User: This site mixes oily side chains with polar backbone across strands, helices and loops, so a binder has to cover the former without stranding the latter away from water. The target belongs to a PHD family toxin-antitoxin system from Lactobacillus, possibly as a single domain, and the binder is a nanobody.

Target: MVLAITQGDFRSYMKKYLDAVSNNETVYVARSHNRTVALISQEKLLAMEQYITAPKDSTEYDAAKVKLVELGMIPATTKVKGRK

Starting nanobody: EVQLQASGGGLVQPGGSLRLSCAASGITVSNVIMSWYRQAPGKQREVVATIIGGVLINYQDSVEGRFTISRDMAKNTVYLQMNSLKPEDTAVYFCNAEFPFFPEYEYWGQGTQVTVSS

How do they meet?

Advisor: All structures and outcomes here are a model's predictions, and real binding may differ. Numbering runs sequentially along each chain, without an antibody scheme. The binder's CDR1 hydrogen-bonds to the backbone of target Met1 and Val2, while CDR2 rests against Ala4 and Tyr28. The aromatic side chains of CDR3 spread over target strands, helices and the loop containing Met73, Ile74 and Pro75.

User: What does p.Ile52Ser do in CDR2?

Advisor: By the model, the design is about as likely to bind as the start, which stays the best design so far. Binder Ile52 lies against target Tyr28, whereas the small, polar serine meets Leu3 as the nanobody repositions. The backbone hydrogen bond from binder Ser30 to target Val2 disappears, and one forms from binder Gly54 to target Glu25. Gains and losses seem to cancel.

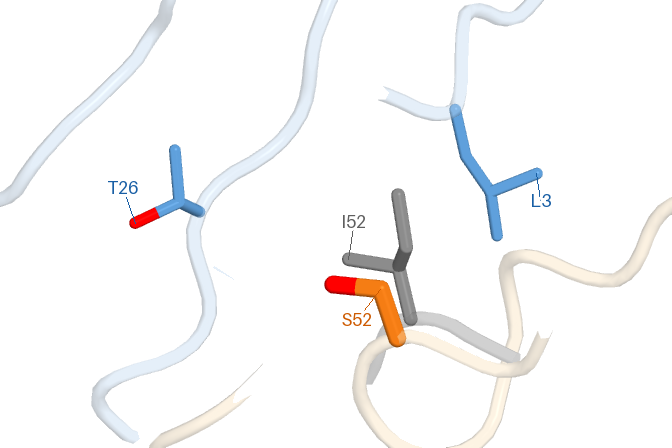
The swap p.Ile52Ser near target Leu3 and Thr26, with the old binder laid onto the new pose, the old side chain gray, the new one orange and target residues blue. These views use one predicted model apiece and draw its polar contacts as dashes; the text goes by what most predictions agree on, which may be fewer bonds.

User: And its neighbor, with p.Gly53Met?

Advisor: That design is much less likely to bind, by the model. Binder Gly53 just grazes target Val2, Leu3 and Ala4, and with methionine the model finds no arrangement it trusts. There may be no room for a side chain, or the loop may need a backbone shape that glycine adopts most easily.

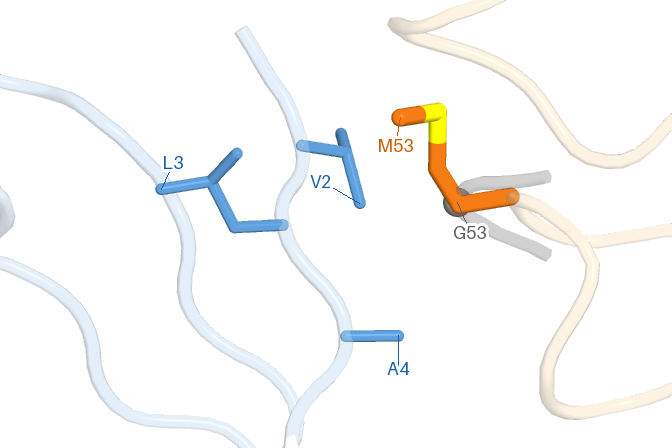
The swap p.Gly53Met with target Val2, Leu3 and Ala4.

User: In CDR3, what about p.Phe99Tyr?

Advisor: The predicted chance of binding hardly moves, so the start is kept. Either ring at binder position 99 lies against target Met73, Ile74 and Pro75. The added hydroxyl appears to be tolerated without contributing anything.

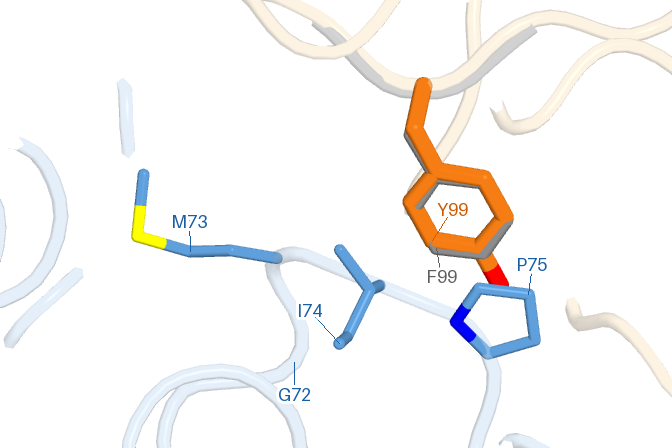
The swap p.Phe99Tyr with target Gly72, Met73, Ile74 and Pro75.

User: What if that position takes p.Phe99Leu?

Advisor: Binding becomes less likely, by the model. Leucine keeps target Ile74 but gives up Met73 and Pro75, and binder Tyr105 loses target Thr78. Hydrophobicity alone seems insufficient here, since a broad, flat ring covers more of this loop than a shorter, branched chain.

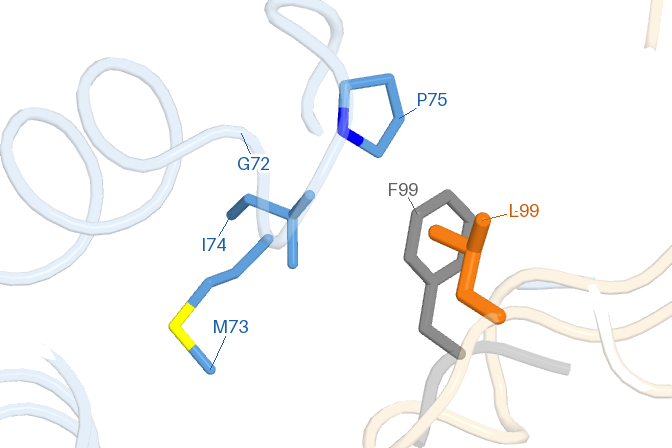
The swap p.Phe99Leu with target Gly72, Met73, Ile74 and Pro75.

User: Back in CDR2, how does p.Val55Ile fare?

Advisor: It is more likely to bind, by the model, and becomes the best design so far. Binder Val55 touches target Ala4, and isoleucine reaches Ile5 as well. The extra carbon plausibly covers more of this strand while preserving valine's branching next to the backbone.

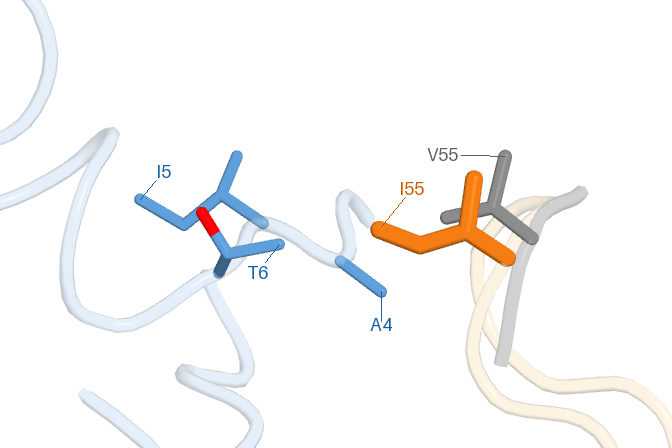
The swap p.Val55Ile with target Ala4, Ile5 and Thr6.

User: What happens on adding p.Gly54Asp?

Advisor: The model rates binding as more likely, and the swap is carried forward with Ile55. Neither glycine nor aspartate at binder position 54 keeps in contact with the target, but neighboring Ile55 now also meets target Thr6. Aspartate often suits turns, so it may help indirectly by settling the loop.

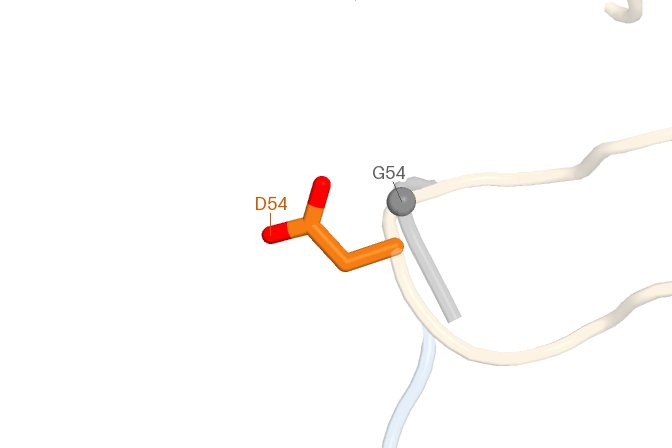
The swap p.Gly54Asp, with no target residue near enough to draw.

User: The next trial combines p.Thr28Ser in CDR1 with p.Ile57Lys in CDR2. What follows?

Advisor: Together they make the design more likely to bind, by the model, so both join the best design so far. Neither binder position engages the target consistently, before or after. Elsewhere, binder Ser30 gains target Met1, while binder Leu56 loses target Ala4 and Ala30. Lysine may suit an exposed spot better than isoleucine, but the contacts don't explain the gain, and neither swap can be credited alone.

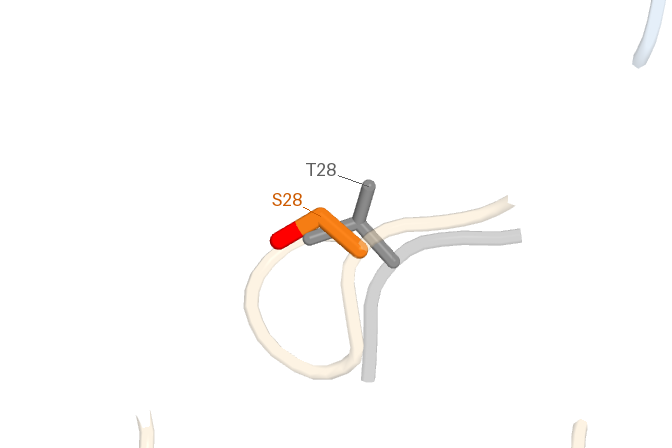
The swap p.Thr28Ser, with no target residue within drawing range.

User: How about p.Ile33Tyr in CDR1?

Advisor: The modelled likelihood of binding drops sharply. Binder Ile33 only brushes target Tyr28, whereas tyrosine presses against it and forms a hydrogen bond. Binder Leu56 also regains target Ala4, and binder Glu104 bonds to target Tyr51. These additions don't account for the drop, though the bulky ring might strain the surrounding loops.

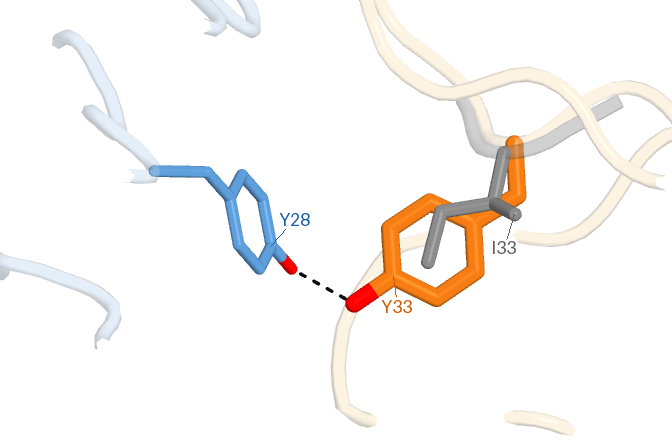
The swap p.Ile33Tyr with target Tyr28.

User: What does p.Tyr105Phe change in CDR3?

Advisor: By the model, it is neither more nor less likely to bind, and Tyr105 stays. Both rings at this binder position rest on target Ile74 and Pro75, and binder Phe101 picks up target Met73 without evident benefit. The hydroxyl looks dispensable, with the ring presumably doing the work.

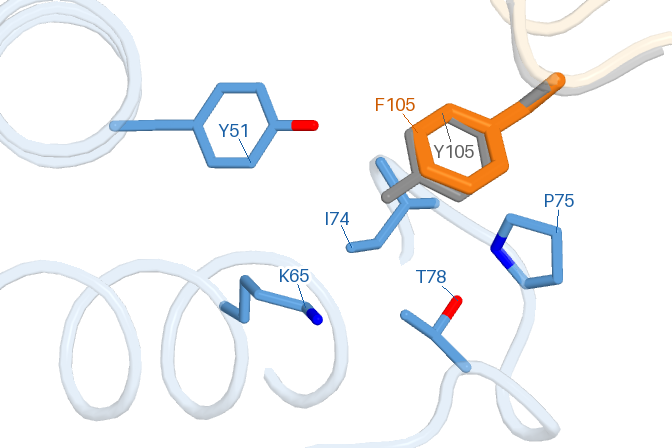
The swap p.Tyr105Phe with target Tyr51, Lys65, Ile74, Pro75 and Thr78.

User: And p.Phe102Asn?

Advisor: This design is far less likely to bind, by the model. Binder Phe102 nestles among target Met48, Tyr51 and Leu68 on the helices and Met73 and Ile74 on the loop. Asparagine retains Ile74 and hydrogen-bonds to the Met73 backbone, but loses the helical residues. A small amide probably cannot replace the nonpolar surface that the ring buries.

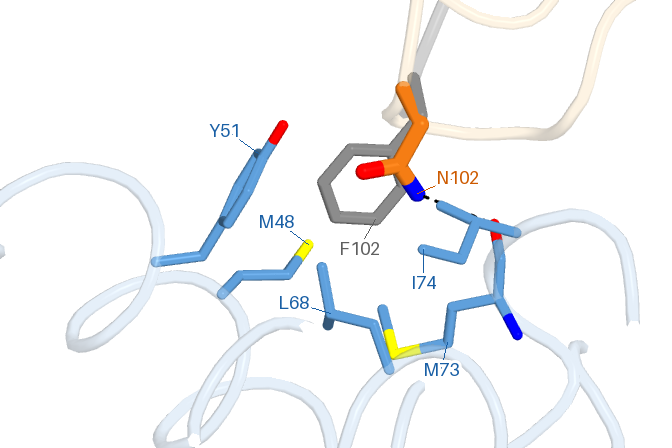
The swap p.Phe102Asn with target Met48, Tyr51, Leu68, Met73 and Ile74.

User: What about p.Gly53Ser together with p.Phe102Trp?

Advisor: The pair leaves binding much less likely in the model. Beforehand, binder Gly53 skims target Val2 and Ala4, and binder Phe102 occupies its hydrophobic pocket. Afterward, the predicted placement is too uncertain to read contacts from. Both swaps add bulk, and this trial cannot say whether one or both are responsible.

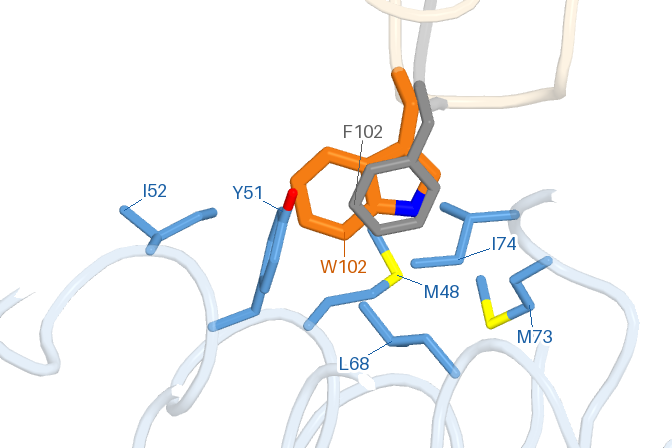
The swap p.Phe102Trp with target Met48, Tyr51, Ile52, Leu68, Met73 and Ile74.

User: Where does p.Phe99Ser lead?

Advisor: To a design much less likely to bind, by the model. Serine trades the ring's cover of target Met73, Ile74 and Pro75 for a hydrogen bond to the Met73 backbone. Binder Pro100, Phe101 and Phe102 also lose target Val2, Ala38 and Met73, respectively, although some contacts appear elsewhere. Taken with tyrosine and leucine, this suggests that an aromatic ring here both covers the target loop and positions the rest of CDR3.

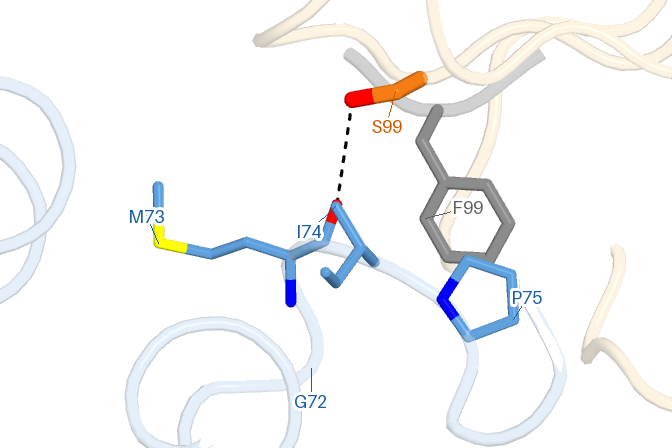
The swap p.Phe99Ser with target Gly72, Met73, Ile74 and Pro75.

User: Further along CDR3, what is the effect of p.Tyr107Leu?

Advisor: The model makes it less likely to bind. In the best design so far, binder Tyr107 leans on target Thr78 and Val80, near the chain's end. Leucine has no lasting contact with the target, probably because it lacks the ring's reach.

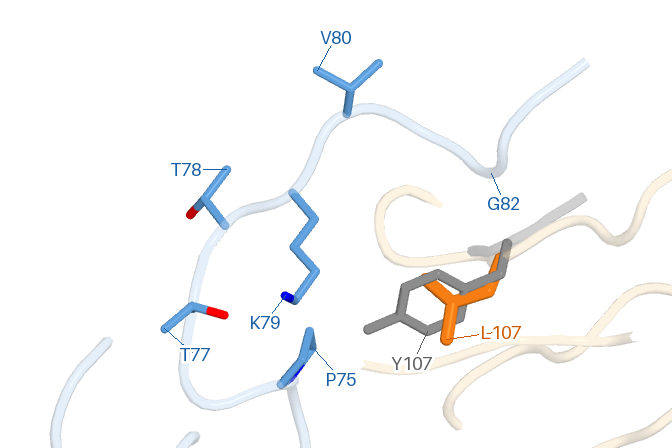
The swap p.Tyr107Leu with target Pro75, Thr77, Thr78, Lys79, Val80 and Gly82.

User: And p.Val32Thr, in CDR1?

Advisor: Predicted binding is less likely than with valine. Either residue at binder position 32 makes only glancing contact with target Val2, so the contacts offer no explanation. Threonine has nearly valine's shape but replaces a methyl with a hydroxyl, which might sit poorly if this side chain supports the loop from within.

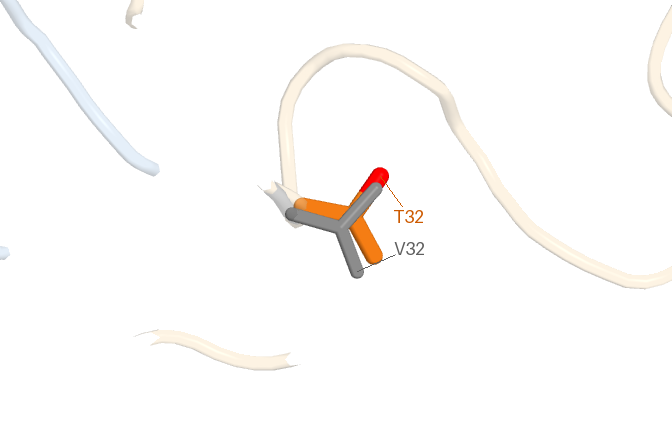
The swap p.Val32Thr, with no target residue close enough to appear.

User: How does p.Glu106Leu do in CDR3?

Advisor: It is less likely to bind, by the model. Neither side chain at binder position 106 holds a contact with the target. Binder Glu104 gains a hydrogen bond to target Tyr51 and binder Tyr107 meets target Pro75, which doesn't explain the decline. A charged residue may simply suit a position facing water better than an oily one.

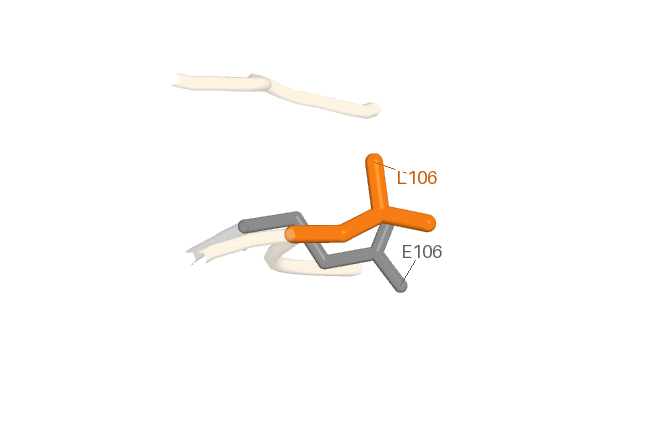
The swap p.Glu106Leu, with no target residue near enough to show.

User: What does p.Gly53Ser do by itself?

Advisor: By the model, binding is far less likely. Where binder Gly53 lightly touches target Val2 and Ala4, serine sits firmly against Ala4. Binder Leu56 moves from target Tyr28 to Ala4, and binder Pro100 loses target Val2, though CDR3 gains contacts with target Met73 and Pro75. With the methionine result, this suggests that even a small side chain disturbs the fit. Serine alone could also account for the outcome of its pairing with Trp102, leaving tryptophan's own effect unknown.

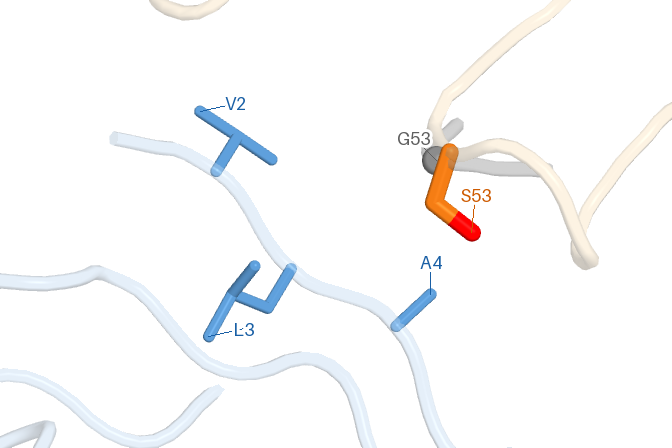
The swap p.Gly53Ser with target Val2, Leu3 and Ala4.

User: Which design comes out best overall?

Advisor: The one carrying p.Thr28Ser, p.Gly54Asp, p.Val55Ile and p.Ile57Lys. By the model, it is much more likely to bind than the start, and its interface is predicted with confidence.

Final nanobody: EVQLQASGGGLVQPGGSLRLSCAASGISVSNVIMSWYRQAPGKQREVVATIIGDILKNYQDSVEGRFTISRDMAKNTVYLQMNSLKPEDTAVYFCNAEFPFFPEYEYWGQGTQVTVSS

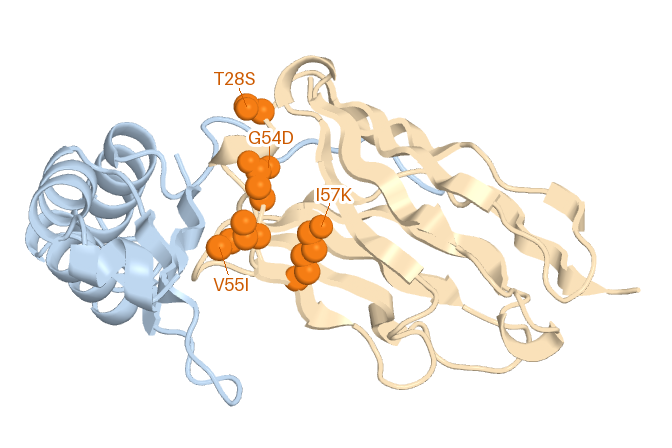
The whole final complex, with the target pale blue, the binder pale orange and the side chains that differ from the start as orange spheres.

User: So what does this target want from a binder?

Advisor: The predictions favor an aromatic CDR3 spread over the target's hydrophobic surface. Binder position 99 suits phenylalanine or tyrosine against target Met73, Ile74 and Pro75, and position 105 accepts either ring. Binder Phe102 fills the pocket between that loop and the helices, and Tyr107 reaches target Thr78 and Val80. Binder Phe101 covers target Thr26, Ala38, Ile40 and Met48, although no swap tests it.

Along the target's first strand, the model prefers binder Ile55 against Ala4 and Ile5, with glycine at 53 and aspartate at 54, while binder Ser30 pairs with the backbone of target Val2. Binder Ser28 and Lys57 are supported only as a pair.

The predictions argue against a side chain at binder position 53, tyrosine at 33, threonine at 32, and leucine at 99, 106 or 107. They also strongly disfavor exchanging the rings at 99 and 102 for small polar residues, even when a new hydrogen bond forms.